Target, a DUF1707 SHOCT-like domain-containing protein from Brevibacterium: MNHSDDPVVRIRIGHAECEAVIDTLRDAAADGRLTLDELDERIGCAAEARVFGDVDALVADLPVRRPSDQLRPLSAPH

Starting antibody Fv: VH: EVQLQQSGPELVKPGASVKISCKASGYDFTKKYINWVKQSHGKSLEWIGNIDPEDGDTSYNQKFKGKATLTVDKSSTTAYMELRSLTSEDSAVYYCTRSGKYSKHFNYWGQGTTLTVSS VL: DIVMTQSHKFMSTSVGDRVSITCKASQDIDTKLAWYQQKPGQSPKLLIYSAKYRKTGVPDRFTGSGSGTDFTFTISSVQAEDLAVYYCQQTDSTPYTFGGGTKLEIK

Predicted complex (target, then binder):
Amino acid sequence: MNHSDDPVVRIRIGHAECEAVIDTLRDAAADGRLTLDELDERIGCAAEARVFGDVDALVADLPVRRPSDQLRPLSAPH
Amino acid sequence: EVQLQQSGPELVKPGASVKISCKASGYDFTKKYINWVKQSHGKSLEWIGNIDPEDGDTSYNQKFKGKATLTVDKSSTTAYMELRSLTSEDSAVYYCTRSGKYSKHFNYWGQGTTLTVSS
Amino acid sequence: DIVMTQSHKFMSTSVGDRVSITCKASQDIDTKLAWYQQKPGQSPKLLIYSAKYRKTGVPDRFTGSGSGTDFTFTISSVQAEDLAVYYCQQTDSTPYTFGGGTKLEIK
């Protein structure tokens, strides 16, 4: 199996992952990276997201770790 | 400073048509839907339909198919709703309201346009 | 169509009281529900989206809860300016239907 079939972005998110993304979005707005209108729109999208791929897109333009990356250890030396 | 400014009140005769405008400002017009909502006297709110200003794609409440036609003009950032074959049951306040393309809550509303259909 | 039912058309309260308004969906809509306030002579105003998230700028006294079919909107300490009709709306599937509204009267 090649790594393009890795299903991490298709893994379903739960309430904890949704709330963590929303906290990230609020922090971005407090830092001035999102307007309040953008914040509300992205929170609405996060609340209806089903999989990690959905929420990865919501932070793609922010200087934060993608939600799906937290399920992947770095390609570590071990 | 998102604003939706609607055209003024209309008094029309049965059988006529009317076109209500909704001028949007303060955001990228092509990135959000414009929805239309009817509020009849003493009754709740009814969703009529929406339009994607990017490509003009529409979705209608089946109840209003054949009654309402939704259009946009991107160059003037204005949405329109035409109501045809008017009857007294069409007398209501009509709102335009904005939603996202995915999250469908209505986060900004026009001031409303009162339509009176009088015999 | 998904029917949204607000069982109380009117509720009477006093400044400082806690009030809860209920909304029931005819089928499971997950958390895809919004709450609107319409003051006399004004357009509706979004307060709560996705069942529990306040639109930015909405005071903390307004909260929402619930999922599935049963939803609650709460004002923790009613203010005189909260005189309005409150509507729920499902945002799950077209046509996006509204509840009949609950008019909050302030004594």
């Amino acid at each position: 199996m090649n790594h393009s079939d890795d299903p991490v972005v298709r893994i379903r998110i739960g309430h904890a992952e949704c709330e963590a993304v929303i906290d990230t979005l609020r922090d971005a707005a407090a830092d001035g990276r999102l307007t309040l209108d953008e914040l509300d729109e992205r929170i609405g999208c996060a609340a209806e997201a089903r999989v990690f791929g959905d929420v990865d897109a919501l932070v793609a333009d922010l200087p934060v770790r993608r939600p799906s990356d937290q399920l992947r250890p770095l390609s570590a030396p071990h | 400073e998102v604003q939706l400014q609607q055209s003024g009140p209309e008094l029309v005769k049965p059988g006529a048509s009317v076109k209500i405008s909704c001028k949007a400002s303060g955001y990228d017009f092509t990135k959000k839907y414009i929805n239309w909502v009817k509020q009849s006297h003493g009754k709740s709110l009814e969703w009529i339909g929406n339009i994607d200003p990017e490509d003009g794609d529409t979705s209608y409440n089946q109840k209003f198919k054949g009654k309402a036609t939704l259009t946009v003009d991107k160059s003037s950032t204005t949405a329109y709703m035409e109501l045809r074959s008017l009857t007294s049951e069409d007398s209501a306040v009509y709102y335009c309201t904005r939603s996202g393309k995915y999250s469908k809550h209505f986060n900004y509303w026009g001031q409303g346009t009162t339509l009176t259909v009088s015999s | 169509d998904i029917v949204m039912t607000q069982s109380h058309k009117f509720m009477s309260t006093s400044v400082g009281d806690r009030v809860s308004i209920t909304c029931k969906a005819s089928q499971d809509i997950d958390t895809k529900l919004a709450w609107y306030q319409q003051k006399p002579g004004q357009s509706p105003k979004l307060l709560i989206y996705s069942a529990k998230y306040r639109k930015t700028g909405v005071p903390d006294r307004f909260t929402g809860s619930g999922s599935g079919t049963d939803f609650t909107f709460t004002i923790s300490s009613v203010q005189a300016e909260d005189l309005a009709v409150y509507y729920c709306q499902q945002t799950d599937s077209t046509p996006y239907t509204f509840g009949g509204g609950t008019k909050l009267e302030i004594k």

The site was a helical, largely acidic surface. Target residues E19, D37, D40, E41 and E48 lay around a nonpolar patch formed by I22, I43, G44 and A47, with L36 nearby. In the starting design, VH K32, VH R98 and VL K52 made salt bridges to E41, D37 and E19, respectively. VL Y49 and VL Y53 covered the nonpolar patch, VH S103 rested on G44, VL K32 on E48, and VL T56 on L36 and D40.

All structures and binding outcomes here were computed, not measured. Each mutant was made from, and compared with, the best design so far, called the reference. Antibody residues carry a VH or VL prefix and are numbered sequentially along each chain; residues without a prefix belong to the target.

VH Y102->G gave a large gain in predicted affinity. This CDR-H3 tyrosine had only grazed C45 and E48, and the glycine did no more, but neighbouring VH S103 gained a hydrogen bond to E48. Removing a bulky ring, or adding backbone freedom, may have let the loop settle against the helix. The mutant became the reference.

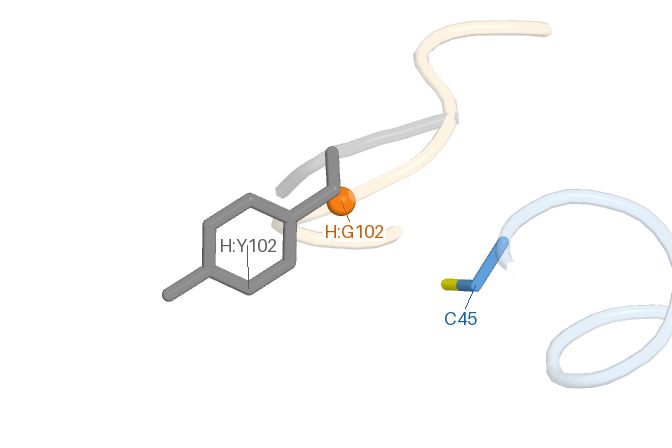
VH Y102->G beside target C45, with the old side chain in gray, the new one in orange and target residues in blue. Only one of the repeated predictions is pictured each time, with dashes for its possible hydrogen bonds; the text goes by what most predictions agree on, which may be fewer bonds.

According to the prediction, the VL T31->I mutant bound better than the reference. In CDR-L1, the threonine had scarcely reached A47, whereas isoleucine packed against both A47 and E48. VL S50 also gained a hydrogen bond to E48. A somewhat larger, nonpolar side chain seemed to suit the alanine methyl and the carbon stem of the glutamate. The mutation was carried forward.

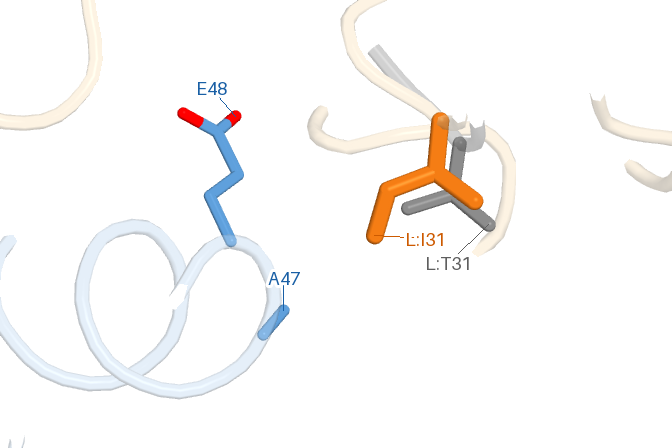
VL T31->I with target A47 and E48.

The sequence containing VL S50->Y was predicted to bind more loosely. The tyrosine kept this CDR-L2 position's hydrogen bond to E48 and added packing on G44, A47 and E48. However, VH S103 lost its bond to E48, VL I31 came off A47, and VL K32 came off E48. The ring apparently made its contacts by crowding out its neighbours, and serine stayed.

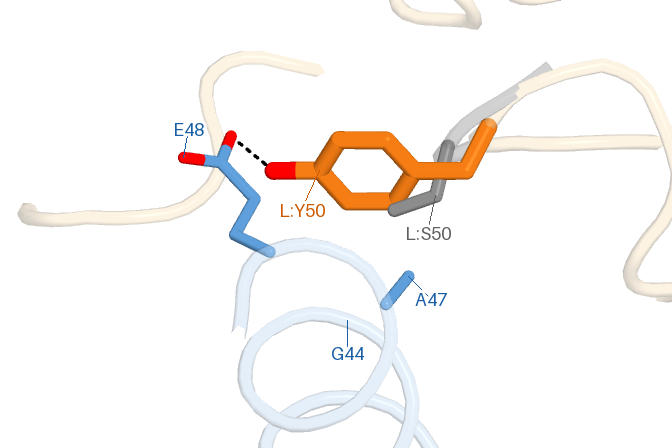
VL S50->Y with target G44, A47 and E48.

The model suggested that VL Y49->S left affinity far lower than before. This framework tyrosine had hydrogen-bonded to the side chain and backbone of D40 while lying across D40, I43 and G44. Serine made no lasting contact, and VL T56 stopped packing on D40. Serine still offered a hydroxyl, but presumably lacked the reach to deliver it and the ring to cover the helix. Tyrosine was retained.

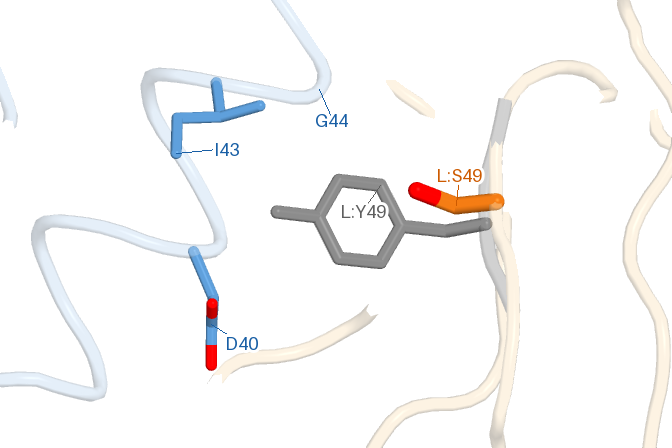
VL Y49->S with target D40, I43 and G44.

For VL Y53->F, predicted binding held about steady. Phenylalanine preserved the CDR-L2 tyrosine's packing on I22, I43 and A47 and gave up only its hydrogen bond to E19. That bond therefore seemed to contribute little. With no gain, the reference was unchanged.

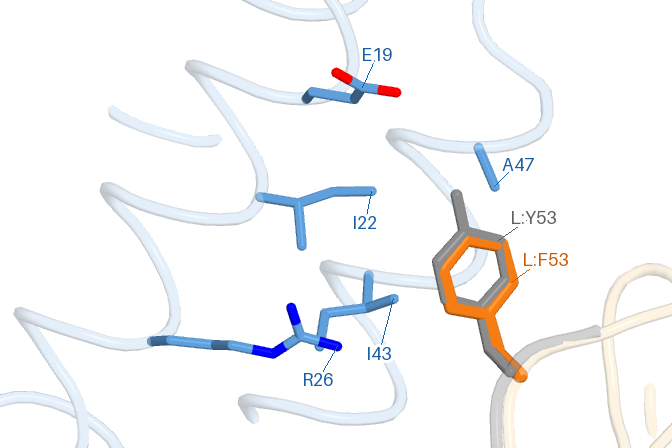
VL Y53->F with target E19, I22, R26, I43 and A47.

The VH Y108->R mutant's modelled grip was neither clearly tighter nor looser than before. The CDR-H3 tyrosine had only brushed D37, and arginine formed a salt bridge with it. VH R98 already paired with that aspartate, so a second positive charge may have had little to add. The mutation was not kept.

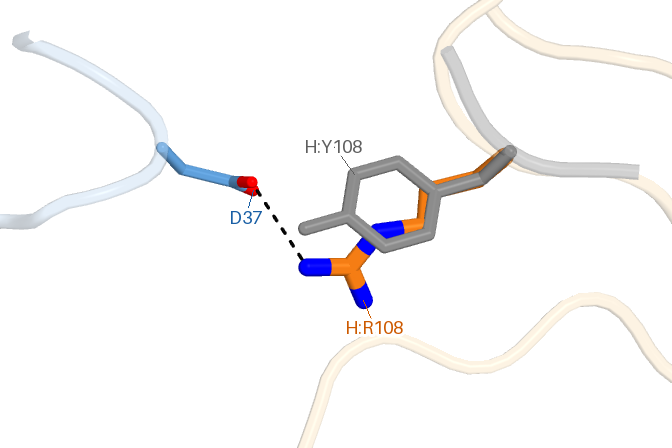
VH Y108->R with target D37.

VL Y53->L brought a large loss in predicted affinity. Leucine held on to I43 but lost the packing on I22 and A47 and the bond to E19, and VL T56 no longer packed on D40. Since phenylalanine had done without the same bond, the lost packing was the likelier cause. The patch appeared to need a broad aromatic ring, and hydrophobicity alone was not enough. Tyrosine stayed.

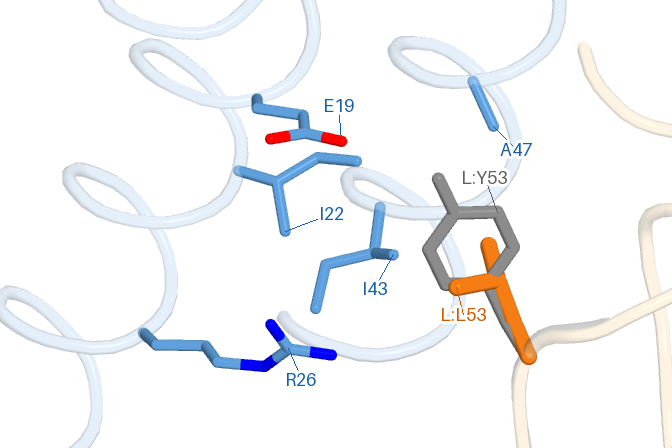
VL Y53->L with target E19, I22, R26, I43 and A47.

By the prediction, the VH R98->Q mutant bound worse than the reference. The arginine's salt bridge from CDR-H3 to D37 disappeared, and the shorter, neutral glutamine found no stable partner. VH Y108 picked up packing and a hydrogen bond on D37, while VL T56 lost its packing on D40. The new neutral contacts apparently could not replace a charge pair on this acidic surface, so arginine remained.

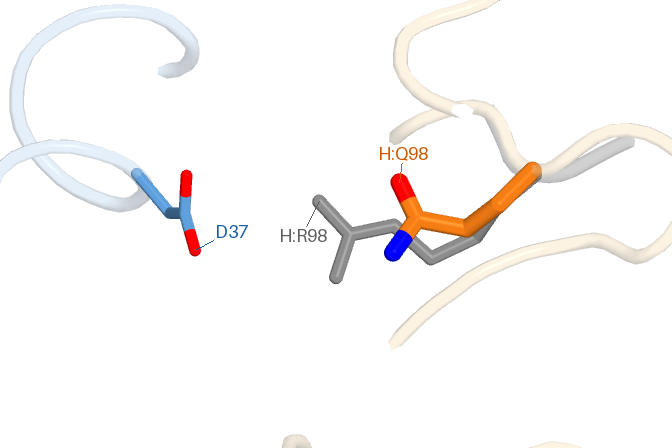
VH R98->Q with target D37.

With VH S103->G, the Fv was predicted to bind much more loosely. The serine had packed on G44 and hydrogen-bonded to E48, whereas glycine only skimmed C45. Unlike the tyrosine once next to it in CDR-H3, this side chain had been making close contacts, which probably explained the cost of removing it. The mutant was dropped.

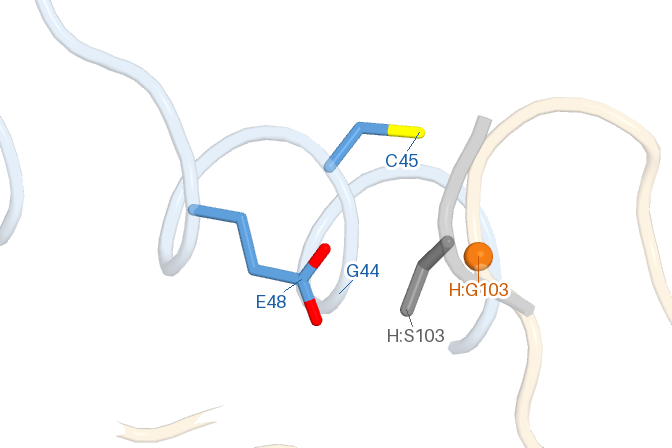
VH S103->G with target G44, C45 and E48.

The model put affinity far lower after VL S50->R. The serine had hydrogen-bonded to E48, but the arginine mutant yielded no reliable binding pose, so its contacts could not be interpreted. Taken with the tyrosine result, this suggested too little room for a large side chain, even one whose charge complemented E48. Serine was again retained.

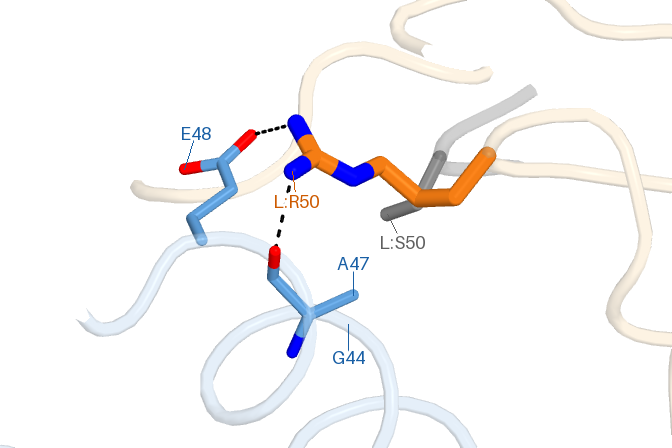
VL S50->R with target G44, A47 and E48.

For VH S103->Y, predicted binding fell sharply. Tyrosine packed on E41, G44 and C45 and hydrogen-bonded to the E41 backbone, and VH Y108 gained packing on D37. The serine's bond to E48 was gone, as it had been with glycine. Both results pointed to a need for a small hydrogen-bond donor here, and the ring may also have held the loop away from the helix. The reference stood.

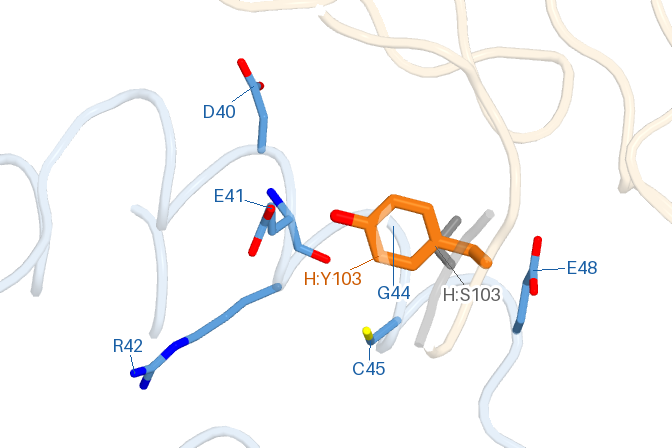
VH S103->Y with target D40, E41, R42, G44, C45 and E48.

The VL D30->F mutant's predicted grip was about the same as before. The CDR-L1 aspartate had made no persistent contact. Phenylalanine packed on E48 and R50, while VL T56 lost its packing on D40. A ring resting on flexible, charged side chains at the rim of the site may have been worth little. It was not adopted.

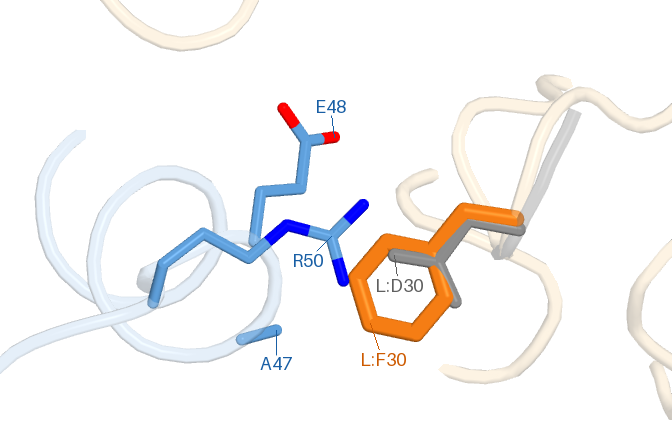
VL D30->F with target A47, E48 and R50.

VH G102->A produced a loss in computed affinity. Glycine had lightly touched E41 and C45, alanine touched only C45, and VL T56 stopped packing on D40. These small differences did not explain the result well. Since glycine outperformed both tyrosine and alanine, the loop may have needed a backbone conformation or a close approach that any side chain hindered. Glycine stayed.

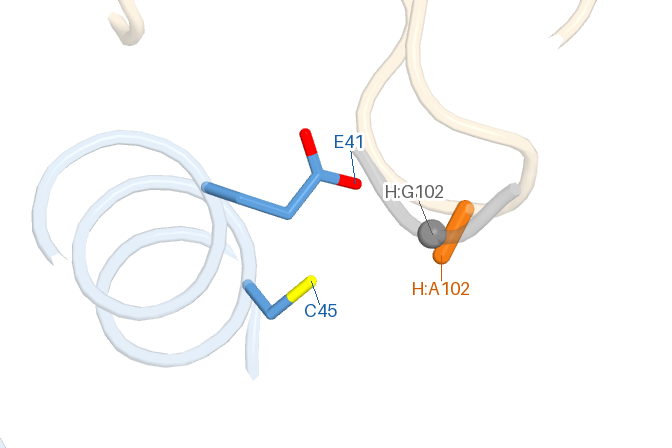
VH G102->A with target E41 and C45.

The prediction had the VL K32->H mutant binding far worse than the reference. The CDR-L1 lysine had packed on E48. Histidine hydrogen-bonded to E48 instead, but both VH S103 and VL S50 lost their bonds to it. The rigid, mostly neutral ring probably disturbed the arrangement around this glutamate, and losing a nearby positive charge may have added to the cost. Lysine was kept.

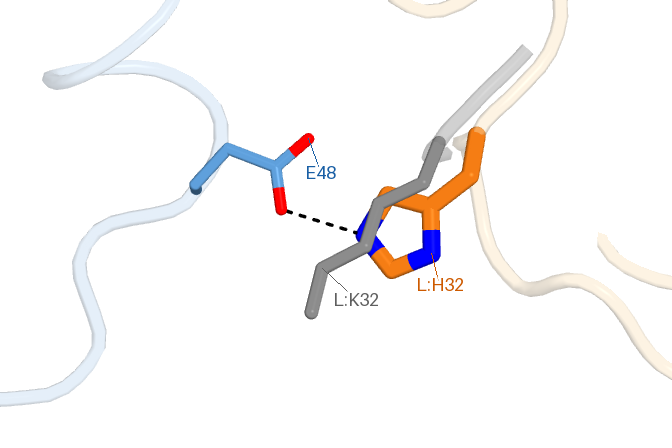
VL K32->H with target E48.

The sequence carrying VL I31->W was expected to bind much more loosely. Isoleucine had packed on A47 and E48, but tryptophan kept no regular contact, and the bond from VL S50 to E48 was lost too. With threonine apparently too short or too polar and tryptophan too bulky, the position seemed to suit a medium-sized aliphatic residue. Isoleucine remained.

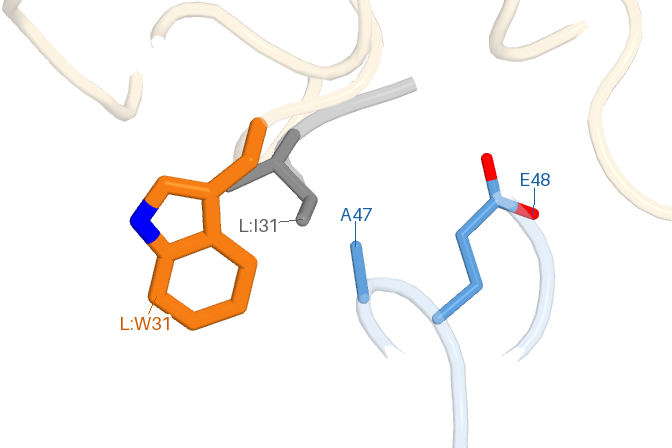
VL I31->W with target A47 and E48.

The model suggested that VL T56->H left affinity higher than before. Histidine preserved this CDR-L2 threonine's packing on L36 and D40 and its side-chain and backbone hydrogen bonds to D40. It added packing on D37 and a hydrogen bond to the L36 backbone. Elsewhere, VH Y108 gained packing and a hydrogen bond on D37, while VL Y53 lost its seemingly dispensable bond to E19. The polar ring probably helped by extending the contact without giving up the hold on D40. This mutant became the reference.

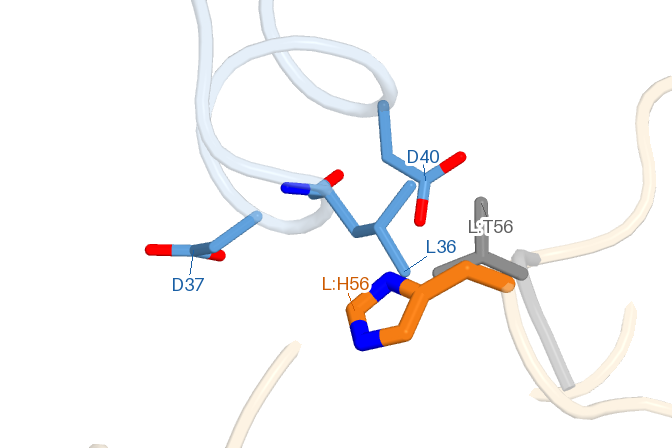
VL T56->H with target L36, D37 and D40.

The best design overall combined VH Y102->G, VL T31->I and VL T56->H. It was predicted to bind far better than the starting Fv, although its modelled interface carried only moderate confidence.

Final sequence: VH: EVQLQQSGPELVKPGASVKISCKASGYDFTKKYINWVKQSHGKSLEWIGNIDPEDGDTSYNQKFKGKATLTVDKSSTTAYMELRSLTSEDSAVYYCTRSGKGSKHFNYWGQGTTLTVSS VL: DIVMTQSHKFMSTSVGDRVSITCKASQDIDIKLAWYQQKPGQSPKLLIYSAKYRKHGVPDRFTGSGSGTDFTFTISSVQAEDLAVYYCQQTDSTPYTFGGGTKLEIK

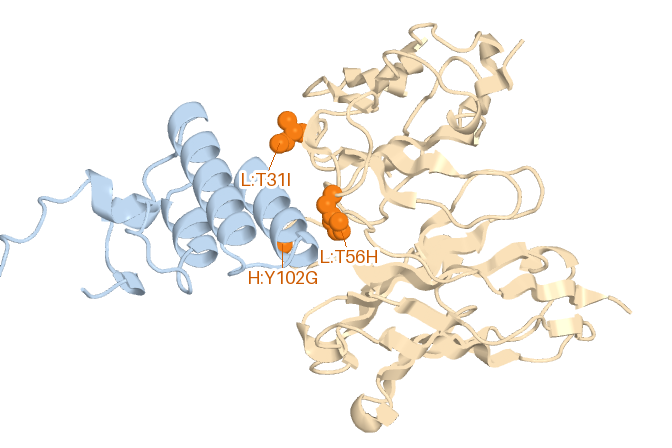
The whole final complex, with the target in pale blue, the binder in pale orange and side chains that differ from the start as orange spheres.

The predictions favored aromatic cover for the target's nonpolar patch: tyrosine at VL 49, over D40, I43 and G44, and tyrosine or phenylalanine at VL 53, over I22, I43 and A47. Toward L36, D37 and D40, they favored histidine at VL 56 and arginine at VH 98. In the final model that arginine bridged both D37 and E41, with VH K32 and VH N107 also engaging E41, though those two were never varied.

Around G44 and E48, the predictions favored a close fit: serines at VH 103 and VL 50 to hydrogen-bond to E48, lysine at VL 32 and isoleucine at VL 31 to pack beside them, and glycine at VH 102. They disfavored bulky replacements in this cluster, even ones that made new contacts, as well as loss of the rings at VL 49 and VL 53 or the charge at VH 98. An extra salt bridge from VH 108 or extra rim packing from VL 30 brought no predicted benefit.